A helical minibinder against a DNA gyrase inhibitor from Erwiniaceae

The target, a DNA gyrase inhibitor from Erwiniaceae: MNVEIQQREASKIAGFHLVGPWEVTAPEGFAKLVAWTTKHQLIGPWMAVYHGNPQVVPAQQLEIQTVIGVPTDFELPEESEGVSLDELAAGTYARALVHVSDGDFAKPWIALFSEWLPDSGYTLAEGPCFDNYLNDGSQSGEWDIELYIPVNKAE

The starting design, a 73-residue minibinder: SRLGGFVRFLENWVQYLLRKAEDYEDEDEEMSDYYYNLAVRVLEILIEILEEDGFPDEAEIFENLLREARRER

Structure prediction before any mutation:
């Protein structure tokens, strides 16, 4: 697994915030994002932002945002019902560049948390985890994805 | 197009849920039903969103998947 430690500046995001099992809310949120961004001809990096630890938070209480990254001066167009503006916090992140070719998008997250993080010299920090889809792998079945987790250097 | 790519991404997501239901079919009927019902719930939501937002051709893809999933269950 190719993991790098990066300092990120705060960045603005726009999209939808949903509550419930991620198996349902992720596709629901991305469908809403597609419809909204197509309607307004908006372009930006596509991300899912995951709030909460699915190991301890009941599925019905999990939160996700399906978003695009936007410029600092971005303003919502008219007829943006249900869309919110938010910020990905500045801080120290572990960035994993992963390739998905078998359709199992959960496996790289499991590897990052179960295989990399425990022996990394870092601990999970406060804040959401997120991924960034670098290409459209729908035809090829080949996806390049960045995974981000907020981290602190372990004492 | 971005719309076409995203429809295929969502289709793969639904197929993942249906594959999980199939994997459990002979081992854990409750888990098989759980994943099947999640797949159906996702399909119904996607169809509604795409139709309401003016993407009926794209919604039809998921309508076909829903019919196939119900036929095979």
């Amino acid at each position: 697994m190719n993991v790098e430690i990066q300092q990120r500046e705060a960045s603005k995001i726009a999209g939808f915030h949903l509550v419930g099992p991620w198996e349902v809310t992720a596709p629901e949120g991305f469908a809403k994002l597609v419809a909204w961004t197509t309607k307004h001809q908006l372009i930006g990096p596509w991300m899912a932002v995951y709030h909460g630890n699915p190991q301890v938070v009941p599925a019905q209480q999990l939160e996700i945002q399906t978003v695009i990254g936007v410029p600092t001066d971005f303003e919502l167009p008219e007829e943006s019902e249900g869309v919110s503006l938010d910020e990905l916090a500045a801080g120290t992140y572990a960035r994993a560049l992963v390739h998905v070719s078998d359709g199992d998008f959960a496996k790289p997250w499991i590897a990052l948390f179960s295989e990399w993080l425990p022996d990394s010299g870092y601990t999970l920090a406060e804040g959401p985890c997120f991924d960034n889809y670098l290409n459209d792998g729908s035809q090829s079945g080949e996806w390049d994805i960045e995974l981000y987790i907020p981290v602190n250097k372990a004492e | 197009s971005r719309l076409g790519g995203f429809v295929r991404f969502l289709e793969n997501w639904v197929q993942y849920l249906l594959r999980k239901a199939e994997d459990y079919e002979d081992e854990d009927e409750e888990m098989s039903d759980y994943y099947y019902n999640l797949a159906v719930r996702v399909l119904e939501i996607l169809i509604e969103i795409l139709e309401e937002d003016g993407f009926p051709d794209e919604a039809e893809i998921f309508e076909n998947l829903l019919r196939e999933a119900r036929r095979e269950r």

The site combined a helical face of the target, from E23 to T38, with the aromatic residues W46, F105, Y133 and W143 and loops around G103 and S138. The binder's first helix reached across the aromatic patch, while its second lay along the helical face. All the structures and binding effects described here were computed, and none was measured. Each trial mutated the best binder so far, called the baseline.

Trial 1 made V42R in the second helix, where the valine rested on target V24 and P27. Predicted affinity was far lower. The variant could not be placed reliably, probably because a long, charged side chain suited this small nonpolar contact poorly.

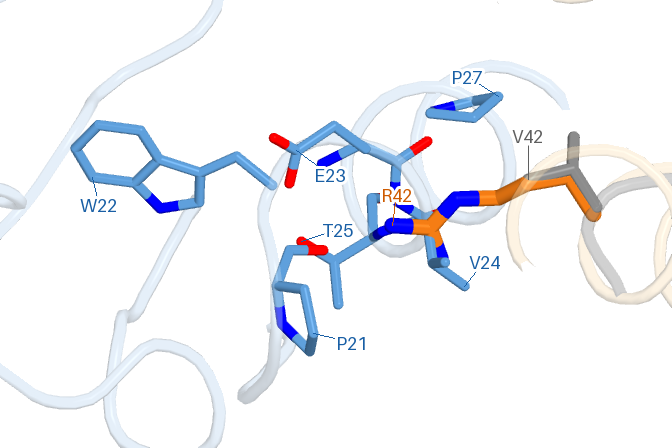
V42R overlaid on the earlier pose near target V24 and P27, with the old side chain gray, the new one orange and target residues blue. These views use one predicted model apiece and draw its polar contacts as dashes; only those that persist from model to model count as bonds in the text.

Trial 2 made F9M in the first helix, replacing a ring that lay against target F105 and W143. This was predicted to boost binding greatly and became the baseline. The methionine kept both partners and added target F30 and Y133, while binder S1 gained a backbone hydrogen bond to target D136. A flexible hydrophobic chain may have fitted among these aromatics better than a rigid ring.

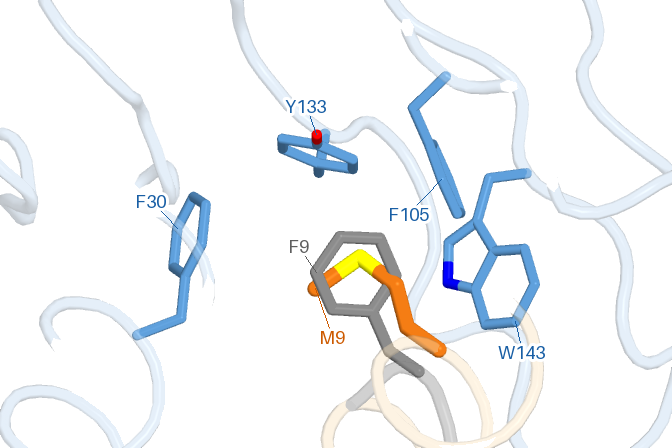
F9M among target F30, F105, Y133 and W143.

Trial 3 combined Y16L, Y34R and I45T. Binder Y16 had covered target G103 and D104, binder I45 had met target E28, and binder Y34 had no consistent partner. The calculation strongly disfavored the set. The leucine only grazed G103, the threonine still met E28, and the arginine found no lasting contact. Losing the flat ring against the loop was a plausible cause, though it was not tested alone.

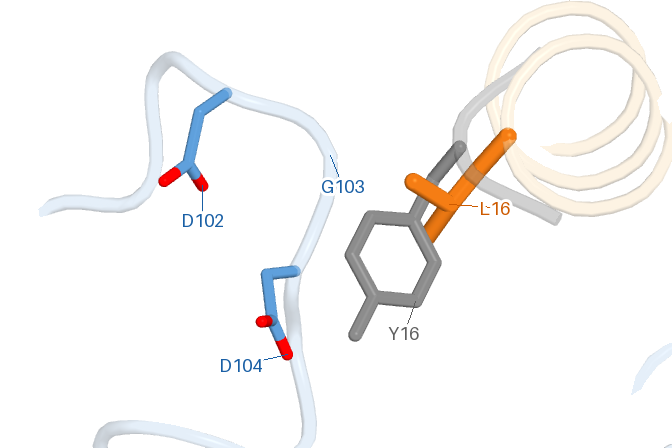
Y16L beside target D102, G103 and D104.

Trial 4 made F6N, at a phenylalanine that leaned on target F30 and V34. The variant came out far behind in the prediction. No dependable pose emerged, and asparagine was presumably too short and polar to stand in for the ring on this hydrophobic surface.

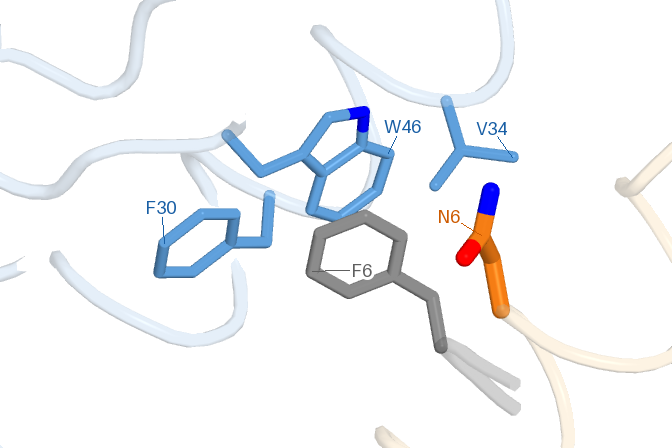
F6N with target F30, V34 and W46.

Trial 5 joined F6N to R2I and R41E, whose arginines had touched target W46 and V24, respectively. Together they were predicted to diminish binding sharply. The asparagine contacted target V34 and W46 but not F30, the isoleucine merely brushed target D136, and the glutamate stayed on V24. F6N could have accounted for the loss, leaving the other mutations hard to judge.

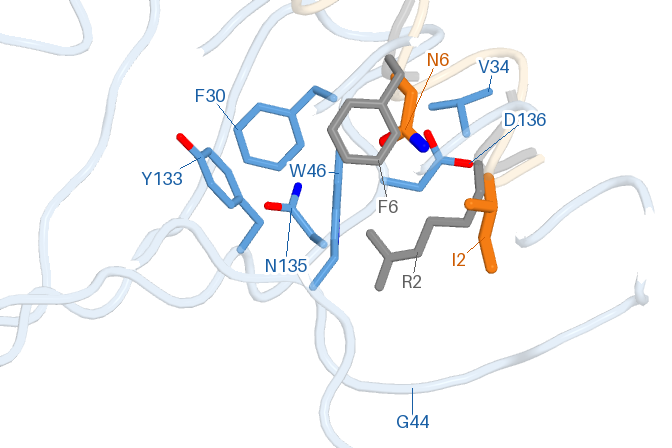
F6N and R2I near target F30, V34, W46 and D136.

Trial 6 paired R8W with V42H. Binder R8 had hydrogen-bonded to the backbone of target S138 and Q139 and lain against G141 and W143, while the valine sat on target V24 and P27. Predicted affinity was much lower, with no trustworthy pose. Tryptophan may have disrupted the loop bonds, or histidine may have crowded the valine's site.

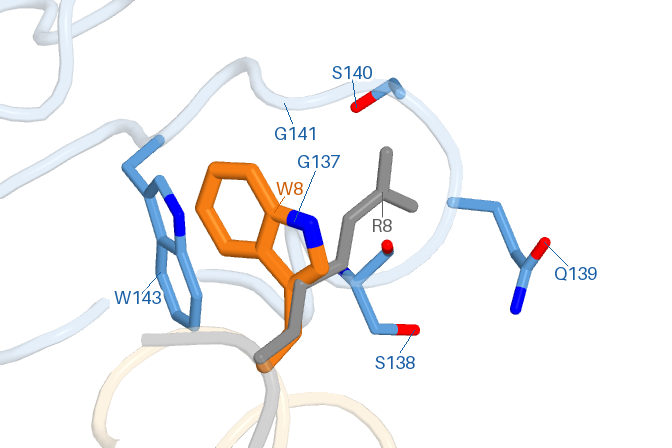
R8W beside target S138, Q139, G141 and W143.

Trial 7 brought together R2I, F6N and W13L. The arginine had touched target W46 and the phenylalanine target F30 and V34, while the tryptophan contacted target P27 and hydrogen-bonded to the backbone of E23. The combination was predicted to be very harmful, and its placement was uncertain. A leucine side chain cannot donate that hydrogen bond, but F6N obscured any separate cost.

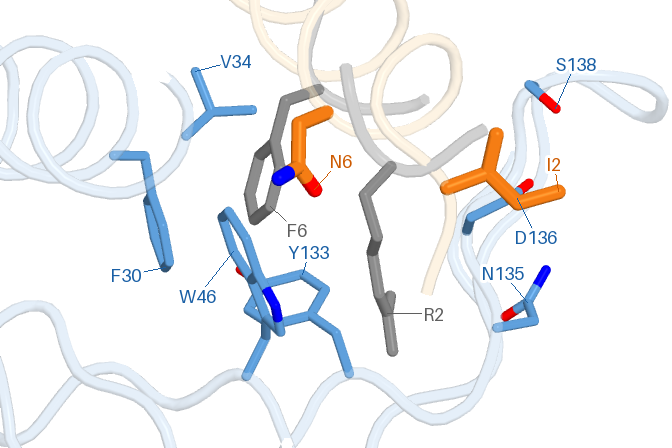
F6N and R2I overlaid on the earlier pose near target F30, V34, W46 and D136.

Trial 8 made R41M and I49F. The arginine had rested on target V24, and the isoleucine on target E28, A31 and K32. The pair came out behind in the prediction. Methionine kept V24, but phenylalanine traded E28 for target A35, and binder M9, L46 and F55 lost target F30, P27 and T38, respectively. The larger ring may have disturbed the surrounding fit.

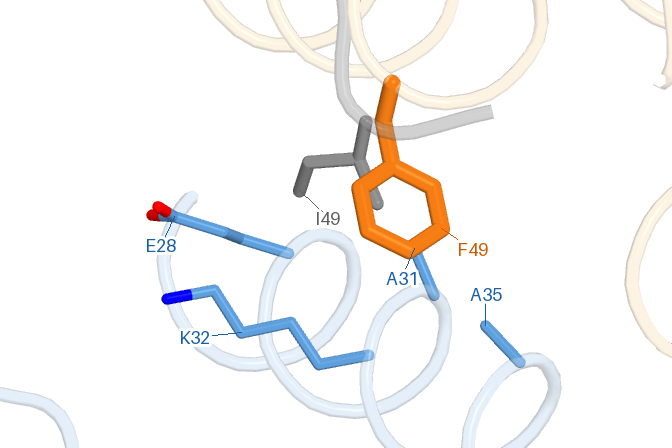
I49F against target E28, A31, K32 and A35.

Trial 9 combined G5H, W13H and L38K. The glycine had skimmed the target loop around G137, the tryptophan had lain on target E23 and P27, and the leucine on target E23 and V24. The set was heavily disfavored by the calculation. Binder H5 hydrogen-bonded to target N135, and binder K38 formed a salt bridge with E23. However, binder H13 kept only its hydrogen bond, and binder S1 and R8 each lost a bond to the loop. The new polar contacts apparently failed to repay those losses.

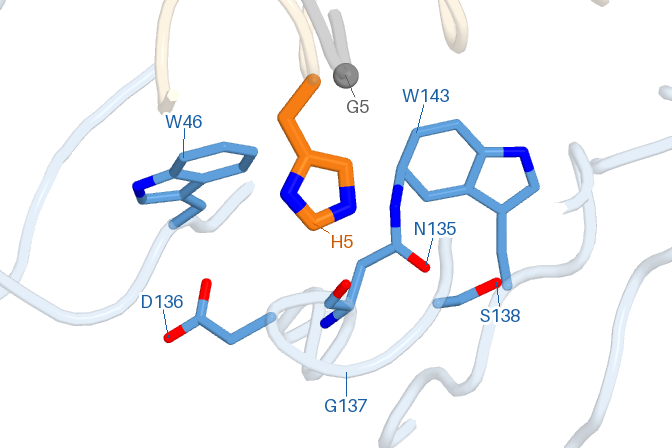
G5H near target N135, D136, G137 and W143.

Trial 10 made N12L, where the asparagine touched target W143. The mutation was predicted to be harmless but no help, so the baseline stood. Leucine met the same ring, although binder M9 lost target F30, suggesting little preference for polar or nonpolar character at position 12.

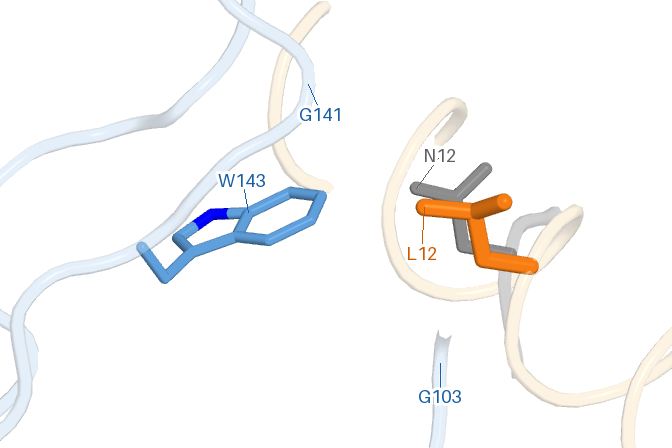
N12L with target G103, G141 and W143.

Trial 11 paired L38F with I49A. The leucine had contacted target E23 and V24, and the isoleucine target E28, A31 and K32. Predicted affinity was about the same, and the pair was not kept. The binder shifted, leaving the phenylalanine on V24 and the alanine on target A35. New first-helix contacts with target F30 and Y133 may have offset those lost.

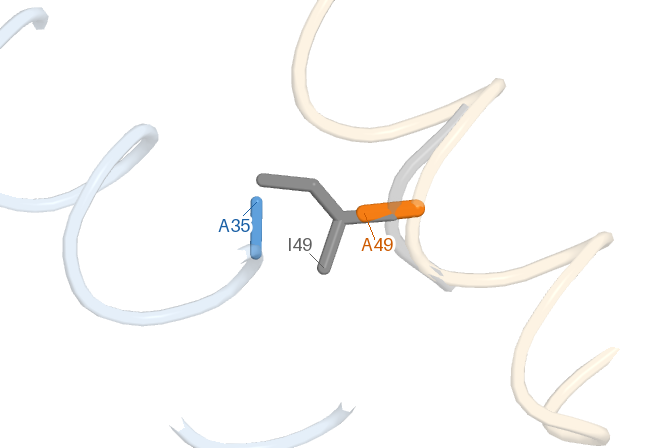
I49A near target A35, with the old binder overlaid on the new pose.

Trial 12 made two loop mutations, S1H and F55M. The serine had formed backbone hydrogen bonds to target D136 and S138, and the phenylalanine had covered target A35 and T38. This variant fell far behind in the prediction. Histidine held no stable contact, and methionine exchanged T38 for target V34. Either change could have loosened its edge of the interface.

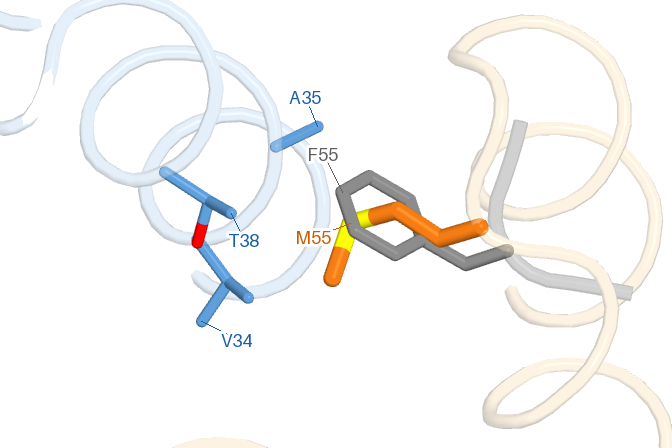
F55M beside target V34, A35 and T38.

Trial 13 combined F6N and M9L, altering the ring on target F30 and V34 and the methionine among target F30, F105, Y133 and W143. The pair was predicted to diminish binding greatly and gave no reliable pose. Since F6N had done likewise alone, this said little about leucine at position 9.

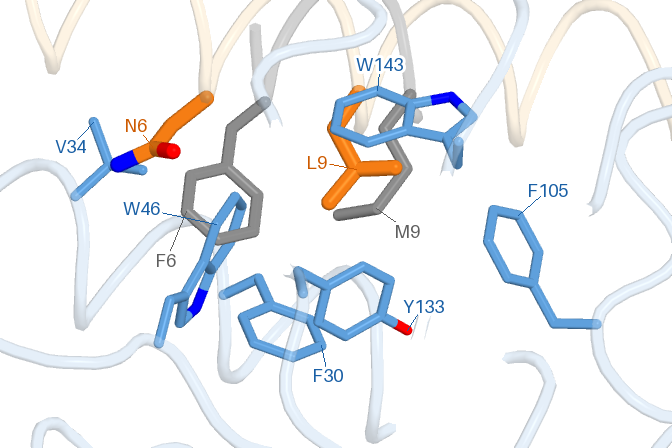
M9L and F6N among target F30, V34, F105, Y133 and W143.

Trial 14 made L50F and D53N. The leucine had lacked a steady partner, and the aspartate touched target A35. The calculation favored the pair, which became the baseline. Phenylalanine reached target A31 and V34, asparagine stayed on A35, and binder L10 picked up A31. The added hydrophobic contact was a likely contributor, though removing the charge may also have mattered.

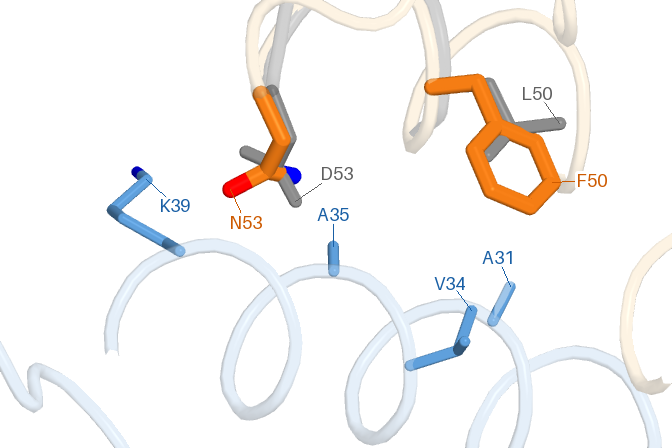
D53N and L50F near target A31, V34, A35 and K39.

Trial 15 made S1N, at the serine whose backbone bonded to target D136 and S138. It came out level in the prediction and was not carried forward. Asparagine preserved both bonds, which probably explained the tolerance, since the earlier histidine had kept neither.

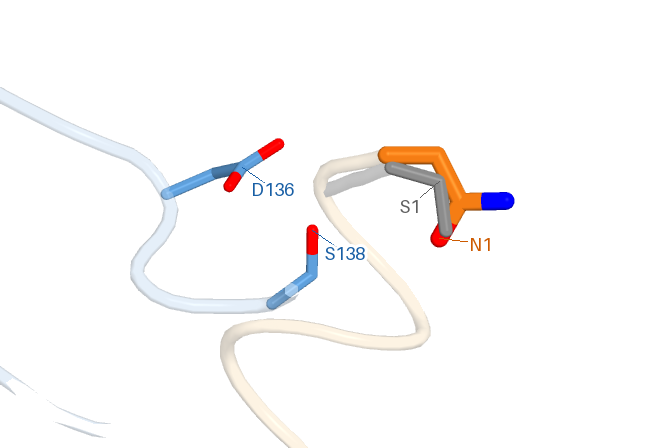
S1N beside target D136 and S138.

Trial 16 made R2K, where the arginine lay against target W46. Predicted affinity was essentially unchanged, and arginine stayed. Lysine made the same contact, presumably because either long, basic side chain could rest on the ring.

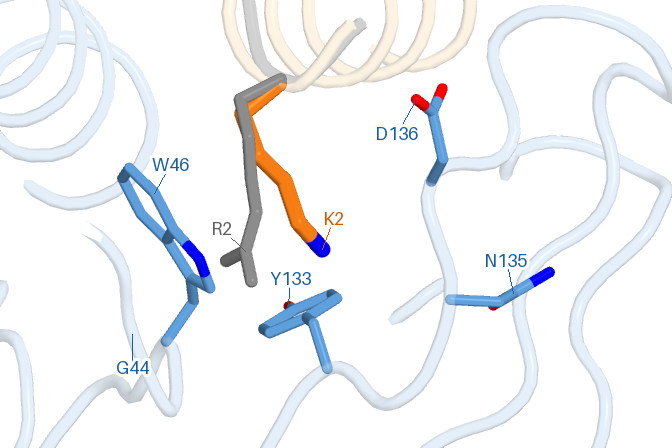
R2K near target W46, Y133 and D136.

Trial 17 paired V42F with I49Q. The valine had sat on target V24 and P27, and the isoleucine on target E28, A31 and K32. The mutations were predicted to be very harmful together, leaving no convincing pose. As with arginine and histidine, bulk at position 42 was a likely problem, although the polar glutamine could have contributed.

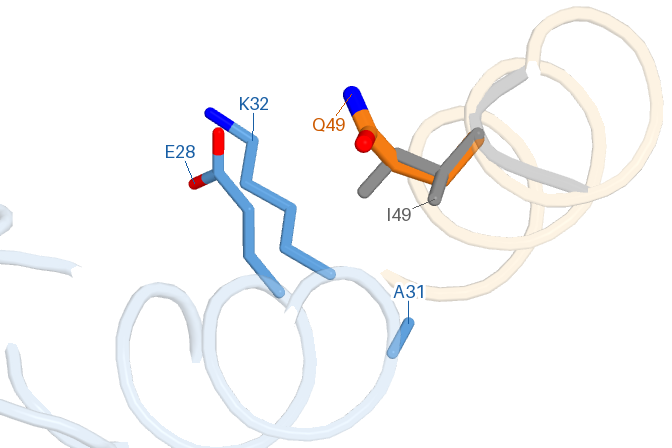
I49Q overlaid on the earlier pose beside target E28, A31 and K32.

Trial 18 combined F6Q, W13Y and I45R. In this baseline the phenylalanine touched target F30, V34 and W46, the tryptophan target E23 and P27, and the isoleucine target E28. Predicted affinity was higher, and all three were kept. Glutamine retained F30 and V34 and hydrogen-bonded to W46, its extra methylene perhaps providing reach that asparagine lacked. Tyrosine preserved the bond to the E23 backbone and the P27 contact, and added target F105. Arginine formed a salt bridge with E28, despite the nearby positive charge of target K32. No single mutation could be given the credit.

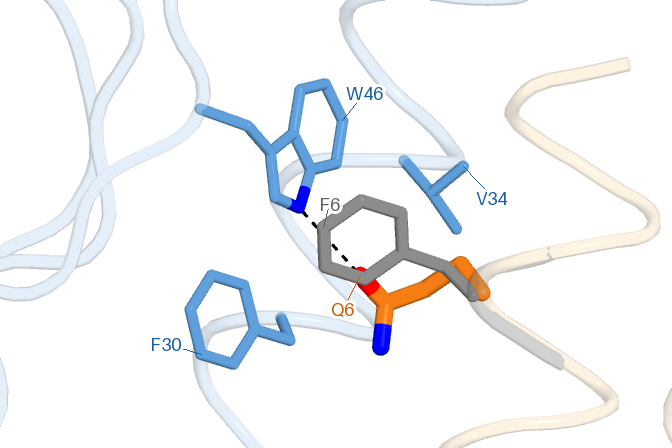
F6Q with target F30, V34 and W46.

The best design overall came from trial 18 and carried F6Q, F9M, W13Y, I45R, L50F and D53N. It came out far ahead of the start in the prediction, with a confidently modelled interface.

Its sequence: SRLGGQVRMLENYVQYLLRKAEDYEDEDEEMSDYYYNLAVRVLERLIEIFEENGFPDEAEIFENLLREARRER

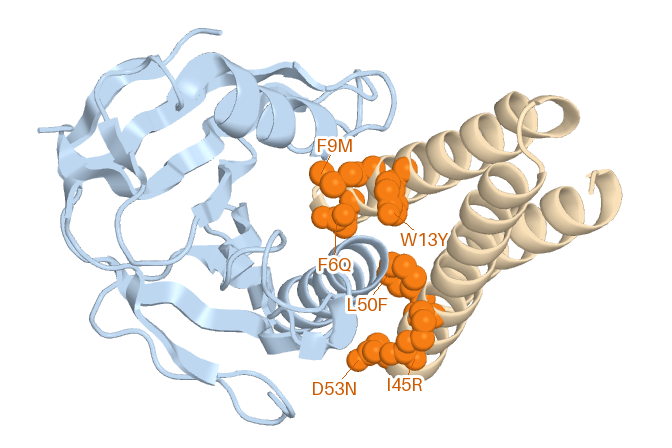
The final complex, with the target pale blue, the binder pale orange and side chains that differ from the start as orange spheres.

On the binder's first helix, the predictions favored a flexible hydrophobic methionine at position 9 among the target's aromatics, the only gain traced to a single mutation. Position 6 appeared to need enough reach to cover target F30 and V34, as phenylalanine or glutamine did. The favored designs also had an aromatic hydrogen-bond donor at 13 for the target E23 backbone, tyrosine at 16 over target G103 and D104, a long basic residue at 2, and hydrogen bonds from positions 1 and 8 to the target loop around S138.

Along the second helix and the loop after it, the predictions favored a compact valine at 42 and, within combinations, phenylalanine at 50, asparagine at 53 and arginine at 45 facing target E28, with binder I49 and F55 retained. They argued most directly against asparagine at 6 and arginine at 42, and more tentatively against other bulky residues at 42, a ring at 49, and adding polar contacts at the expense of existing packing.